# Reading the interface of a minibinder for an Arabidopsis cystatin-like protein

The starting design was a three-helix minibinder of 64 residues, lying with its first helix against a cystatin-like protein from Arabidopsis. Nothing here was measured: all structures and binding effects are computational predictions.

Target sequence: MACEVDTDLSKAGDSTGFNPPLPKKPKINAEKTDLDAMVLPGLCPAGDRMLRYGKLSDPEYVRQRQVFDDQFEDSEGFDVEWDSFDYKFFAMKFEWAGEGDLDYTRSNLELRTLLIDAAMRDHDDDYDTKLEFVDYVSANVMPCKGYMFYITFWAKDLSSPNPEPKLYQAKMRKFF

Starting binder: MSIAMIMMYLAMLRANANAEAEEENLSDEEIIDKVIDYFSKNIIPLSDEEKEKLRKLLKKKLEQ

Modelled complex:
Amino acid sequence: MACEVDTDLSKAGDSTGFNPPLPKKPKINAEKTDLDAMVLPGLCPAGDRMLRYGKLSDPEYVRQRQVFDDQFEDSEGFDVEWDSFDYKFFAMKFEWAGEGDLDYTRSNLELRTLLIDAAMRDHDDDYDTKLEFVDYVSANVMPCKGYMFYITFWAKDLSSPNPEPKLYQAKMRKFF
Amino acid sequence: MSIAMIMMYLAMLRANANAEAEEENLSDEEIIDKVIDYFSKNIIPLSDEEKEKLRKLLKKKLEQ
């Protein structure tokens, strides 16, 4: 079963993203497993034991949620001080997902590489650049009929007379 | 789509529903039902049996 990927690239610092709006209907894996026997990584994995679901009756949740909302909105989704929060919100740090949680057909490293390559290719097509990846910085993920990824990375434009690494931010949507 | 992807997606929808439920004062069970119904209606259809199993798993995770 082939997994179809559409990417939306909207914005990064001195770079731009694209919105390839090609929604696709995903398919459920035909292998049926007992849900009770499944180890569930991600928002409730062993490595994420410190984060809780919040409630409106919890004033500390309400306070922290406002701080998170402000950070997420002010940075357009790219910059969150994840270590300062005790609760789960509508987005998470990319590295909190276990293998297979975001894409069952590839590792998280392969998924991230595919998204960054797509973002650079879209940028090159639109601006006649020749971006070469330099280094990954960070990514945030949220559900959006698939996942929306907010990825920050270093790249340099080889078509520039004096190419130096610059920070790029890419908003990429991967449909199911 | 694997069970791991479904559960991760539902858990994130649950967290998102909390962020949007500030004015509605929904119970935990109401929020879980809402996210499962949303997923089944808008993402991938789920049988009643699948919904019930996912409800139990989400409830168990919420208690941790």

Along helix 1, binder M5, M8, Y9 and M12 covered a largely hydrophobic target surface that included M92, P143, Y147 and F176. Farther along, binder R14, A15 and N18 met the target loop around Y53 and G54. Helix 2 added a salt bridge from D28 to target K55 and rested I43 against target K145 and F176.

Each variant was built on, and compared with, the working design, meaning the best sequence up to that point.

## 1. M12Y

Binder M12, in the middle of helix 1, nestled among target A91, M92, M142, P143 and Y147. With tyrosine there, the binder was predicted to bind far worse. It could not be placed reliably, probably because a rigid ring with a polar hydroxyl did not fit where flexible methionine had.

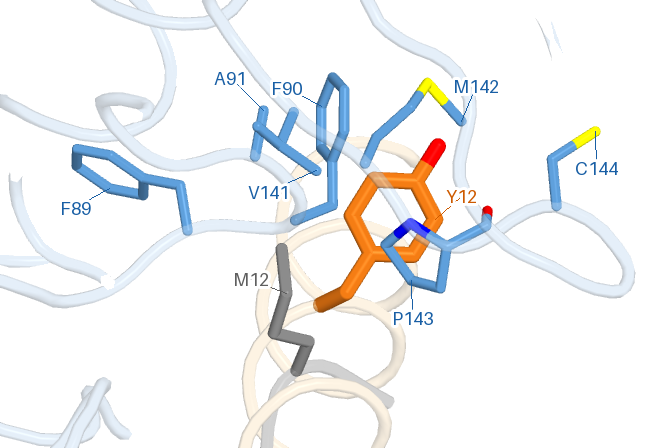
M12Y laid onto the earlier pose, with the old side chain in gray, the new one in orange, and target residues including A91, M142 and P143 in blue. Only one of the repeated predictions is pictured each time, with dashes for its possible hydrogen bonds; the description keeps to bonds found in a majority of the models.

## 2. M8W

One turn earlier, binder M8 touched target M92, A97 and D101. Substituting tryptophan decreased predicted affinity sharply and left no dependable binding pose. Both residues are hydrophobic, so the size and shape of the indole were the likelier problem.

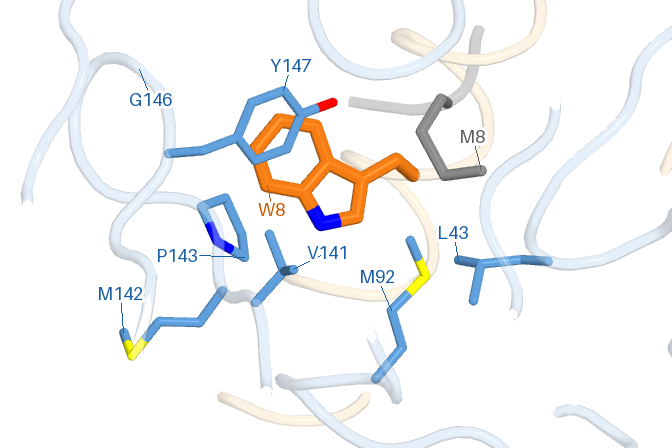
M8W laid onto the earlier pose, near target M92, V141 and Y147.

## 3. M7F/M8G

This variant put phenylalanine at binder M7, which had no stable target contact, and removed the M8 side chain from target M92, A97 and D101. It came out far behind in the prediction, with its placement uncertain. Glycine gives up packing and tends to destabilize helices, making M8G the more plausible cause, although the pair did not separate the two effects.

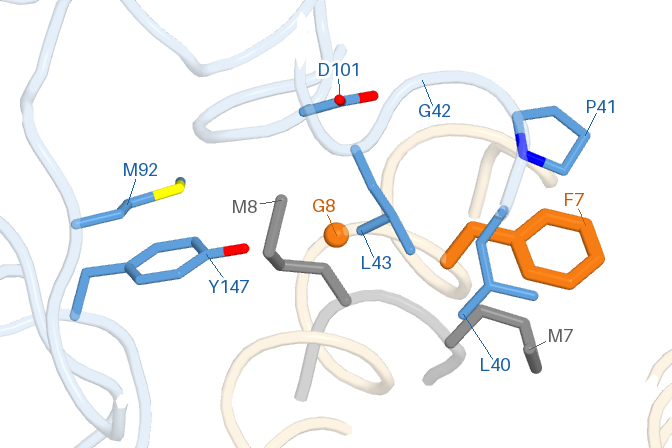
M8G and M7F, with target residues including L40, M92, D101 and Y147.

## 4. A15F/L57Y

Binder A15 in helix 1 sat against target Y53, K88 and F89, while L57 in helix 3 made no lasting contact. Making both aromatic greatly decreased predicted affinity. No well-defined complex emerged. A ring may have been too large for the alanine's space, but the tyrosine could also have been responsible.

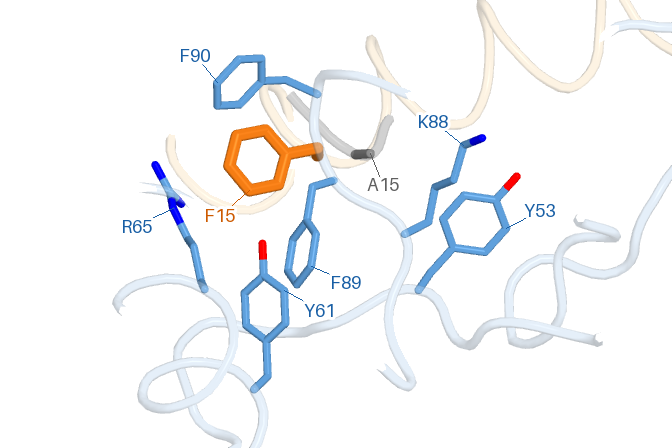
A15F among target Y53, K88, F89 and F90.

## 5. A11L/A19G

Two alanines of helix 1 were replaced: A11, which grazed target Y53, and A19, which grazed target R65. The variant was predicted to bind worse, and its pose was unresolved. Leucine might have crowded the interface, or glycine might have loosened the helix.

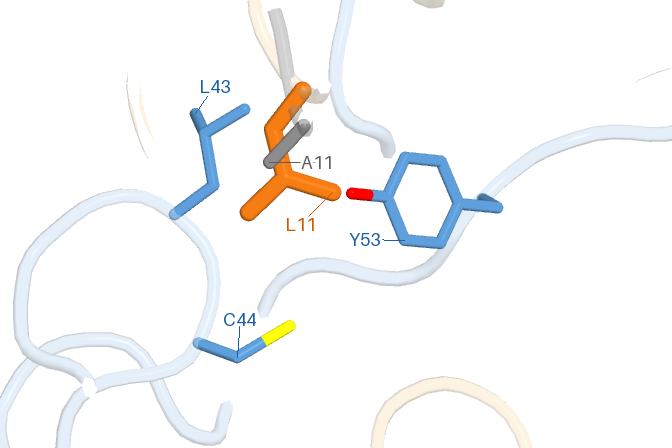
A11L laid onto the earlier pose, beside target L43, C44 and Y53.

## 6. N25M/L57Y

Neither binder N25, in the loop after helix 1, nor L57 touched the target consistently. With methionine and tyrosine in their places, the variant came out far behind in the prediction and had no reliable pose. The original contacts did not explain this. Because variant 4 also carried L57Y, a bulky ring disturbing the helical bundle was one possibility, though tyrosine was never tested alone.

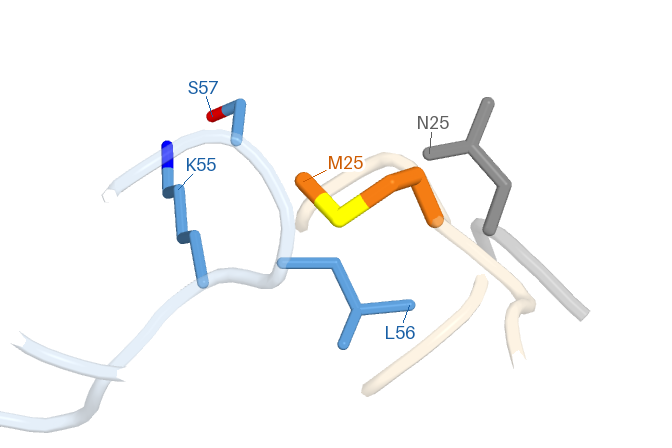
N25M laid onto the earlier pose, near target K55, L56 and S57.

## 7. K61D

This substitution reversed the charge of binder K61, a helix 3 residue without a regular partner on the target. Predicted affinity increased, and the variant became the working design.

The aspartate formed a salt bridge with target K88 and a hydrogen bond with target Y53. A carboxylate probably suited a site where lysine would have faced a like charge. The whole binder also shifted: S2 gained hydrogen bonds to the backbone of target D101 and L102, while M5 left target D103 and Y104. One substitution had thus changed the surroundings of distant positions.

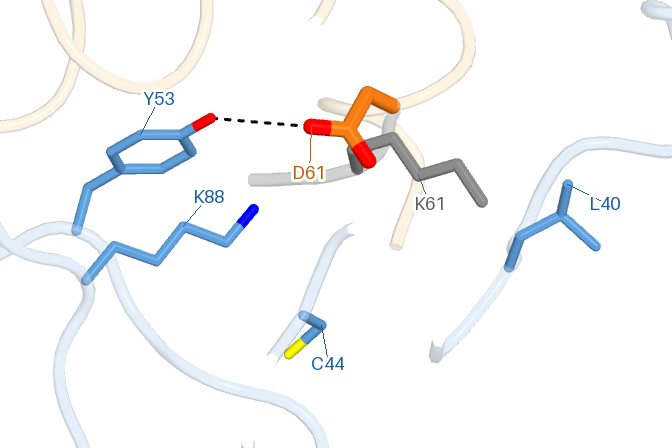
K61D with target L40, C44, Y53 and K88.

## 8. M8F/N18R

Binder M8 now lay against target M92, F94, L102, V141 and Y147. Binder N18 touched target Y53 and hydrogen-bonded with G54 and K55. With phenylalanine and arginine substituted, the binder was predicted to bind far worse.

In a shifted pose, F8 met target M92, A97 and D101, and binder S2 lost its hydrogen bonds. R18 still touched target Y53 but lacked the asparagine's hydrogen bonds and brought positive charge close to target K55. Altered packing and repulsion may both have contributed.

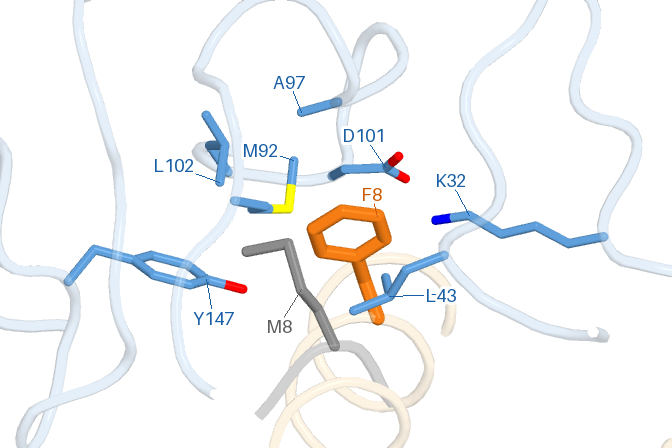
M8F with target residues including M92, A97 and D101.

## 9. Y9F/E24R

Binder Y9 lay against target P143, Y147 and F176 and hydrogen-bonded to the K145 backbone. Binder E24, at the end of helix 1, hydrogen-bonded to target S57. The double substitution came out behind in the prediction.

F9 kept the ring contacts but had no hydroxyl for target K145, and R24 found no consistent partner. The pose moved, breaking the salt bridge between binder D61 and target K88. These lost polar interactions were a likely cause, though neither substitution could be singled out.

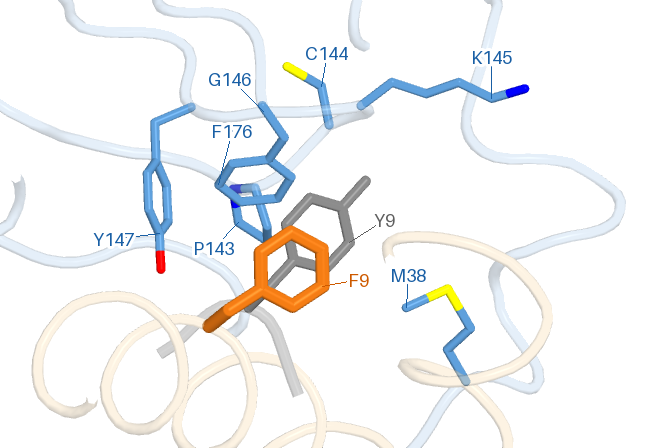
Y9F beside target P143, K145, Y147 and F176.

## 10. M8F

Here phenylalanine alone replaced binder M8, amid target M92, F94, L102, V141 and Y147. Predicted affinity decreased. The ring kept those neighbors and added target P41 and G42, but binder S2 lost its hydrogen bond to target D101 and its packing against L102. Touching more of the target did not mean fitting better, and the site seemed to prefer methionine's adaptable shape.

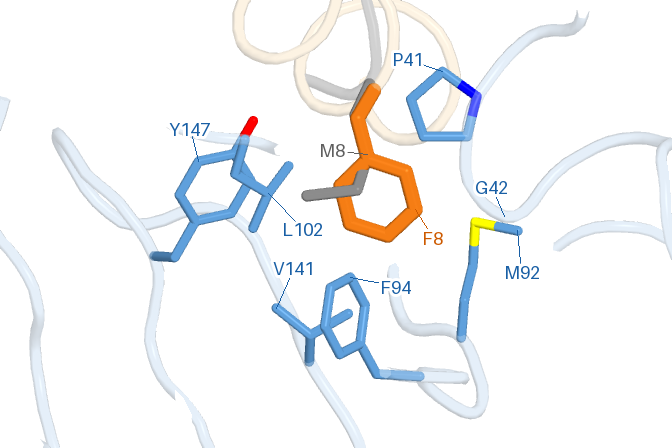
M8F among target P41, G42, M92, F94 and Y147.

## 11. L57V

Binder L57, which only brushed target L35 in the current pose, was shortened to valine. Predicted affinity was essentially unchanged, and the substitution was not kept. V57 rested against target L35 and L40, and binder E22 gained a hydrogen bond to target S57, but binder D61 lost its salt bridge. The gains and losses may have cancelled.

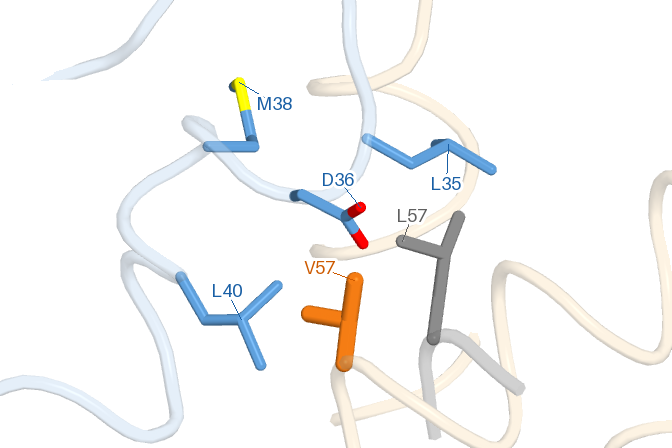
L57V near target L35, D36, M38 and L40.

## 12. N18E/A19Q

Binder N18 engaged target Y53, G54 and K55, while binder A19 touched target Y61 and shared backbone hydrogen bonds with G54 and L56. With glutamate and glutamine there, the variant was predicted to bind far worse, and no trustworthy pose remained. A glutamate side chain cannot donate a hydrogen bond as asparagine does, and glutamine may have been too long for such a close backbone approach.

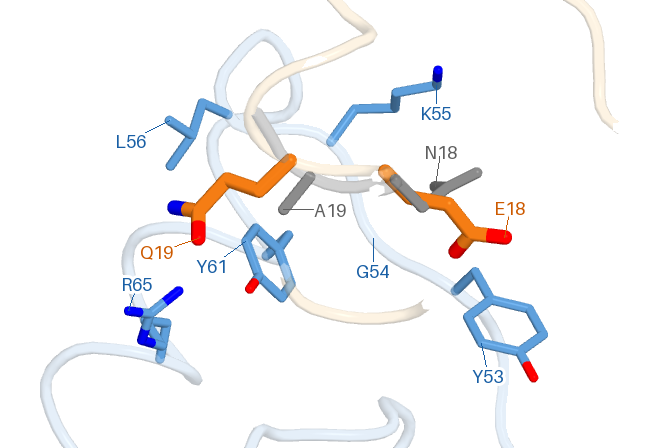
A19Q and N18E laid onto the earlier pose, with target G54, K55, L56 and Y61.

## 13. R14L/L57E

Binder R14 in helix 1 leaned on target Y53, and L57 lay at the edge of target L35. Replacing them with leucine and glutamate increased predicted affinity greatly, and both joined K61D in the working design.

L14 stayed against target Y53, whereas E57 made no persistent contact. The binder resettled, bringing M1 onto target L102 and Y147, and moving S2 from target L102 to G100. Leucine may have covered the tyrosine without adding positive charge to a lysine-flanked region, and glutamate may have suited an exposed position. The benefit could be assigned only to the pair.

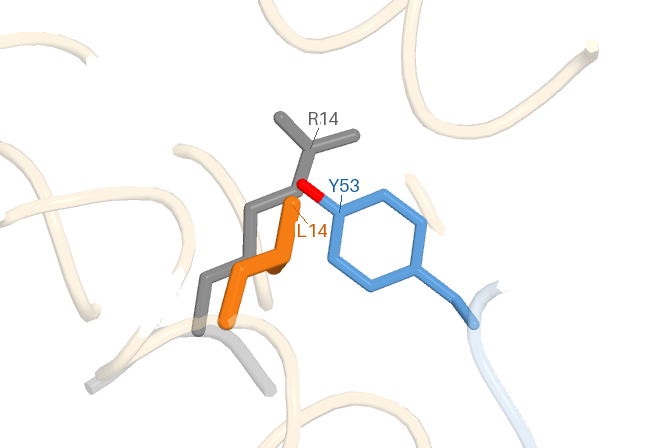
R14L beside target Y53.

## 14. S2N/Y9V

Binder S2, near the N-terminus, touched target G100 and hydrogen-bonded to D101. Binder Y9 lay among target P143, G146, Y147 and F176, with hydrogen bonds to the K145 and G146 backbone. The variant with asparagine and valine came out far behind in the prediction.

N2 retained a hydrogen bond to target D101, but V9 reached only target Y147, and the pose shifted. Losing both ring and hydroxyl was probably the larger cost, although S2N could have contributed.

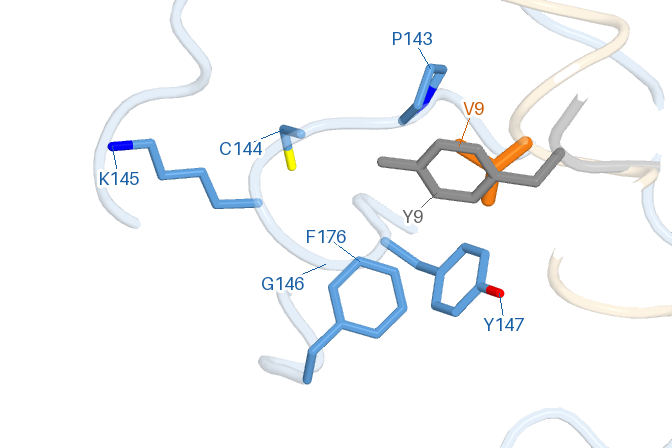
Y9V with target P143, K145, G146, Y147 and F176.

## 15. N16I

Binder N16 in helix 1 rested on target F90. With isoleucine there, the binder was predicted to bind worse. I16 still touched that ring, but binder L13 no longer did, and binder A4 left target E99. A branched, nonpolar side chain may have been a poor neighbor for the charged target R65 nearby.

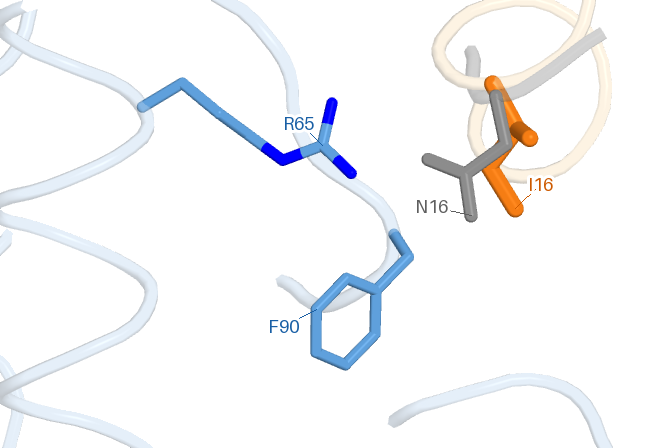
N16I with target R65 and F90.

## 16. N16D

The same asparagine, beside target F90, was next changed to aspartate. The variant came out about level in the prediction and was not carried forward. D16 formed a salt bridge with target R65, while both it and binder L13 lost contact with F90. The new ion pair may only have repaid the lost packing and the cost of stripping water from a charge.

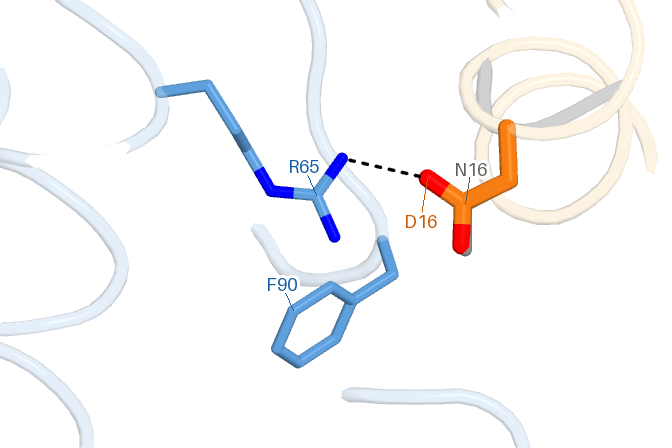
N16D with target R65 and F90.

## 17. M7F

Binder M7, on helix 1 but without sustained target contact, was changed to phenylalanine alone. Predicted affinity stayed about the same, and the working design kept methionine. F7 did not engage the target either, which probably explained the tolerance. This supported M8G as the main cause in variant 3, although the background sequence differed.

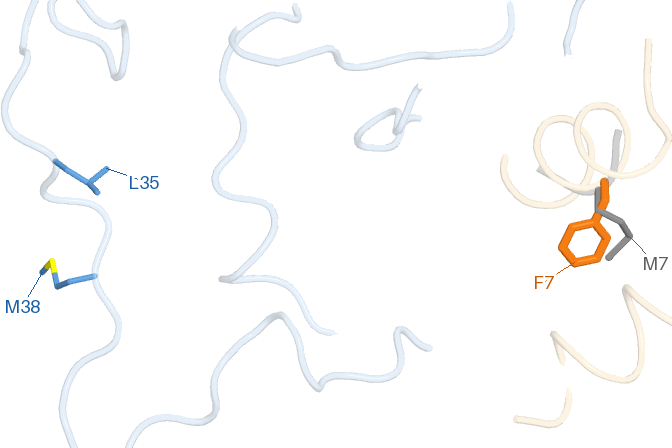
M7F near target L35 and M38.

## What the predictions favor

The best design overall carried R14L/L57E/K61D. It had a confidently modelled interface and was predicted to bind far better than the start.

Final binder: MSIAMIMMYLAMLLANANAEAEEENLSDEEIIDKVIDYFSKNIIPLSDEEKEKLRKELKKDLEQ

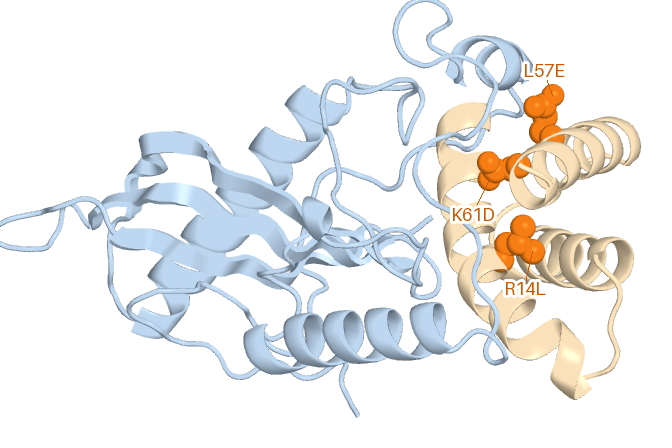
The whole final complex, with the target in pale blue, the binder in pale orange, and the side chains that differ from the start as orange spheres.

The predictions favor a helix that lays flexible hydrophobic side chains across target M92, F94, P143 and Y147, especially methionines at binder positions 8 and 12. They favor tyrosine at position 9, where the ring packs and the hydroxyl reaches the target backbone at K145 and G146.

Around target Y53, they favor aspartate at binder position 61, paired with target K88, and leucine at 14, tested only together with glutamate at 57. Small alanines at binder positions 11, 15 and 19 and a hydrogen-bonding asparagine at 18 appear worth keeping, though that evidence comes from paired substitutions. Position 16 accepts asparagine or aspartate, and position 7 tolerates phenylalanine.

The predictions argue against aromatic rings at binder positions 8 and 12 and isoleucine at 16. Less directly, they discourage glycine in helix 1, trimming Y9, charged residues at 18 and tyrosine at 57.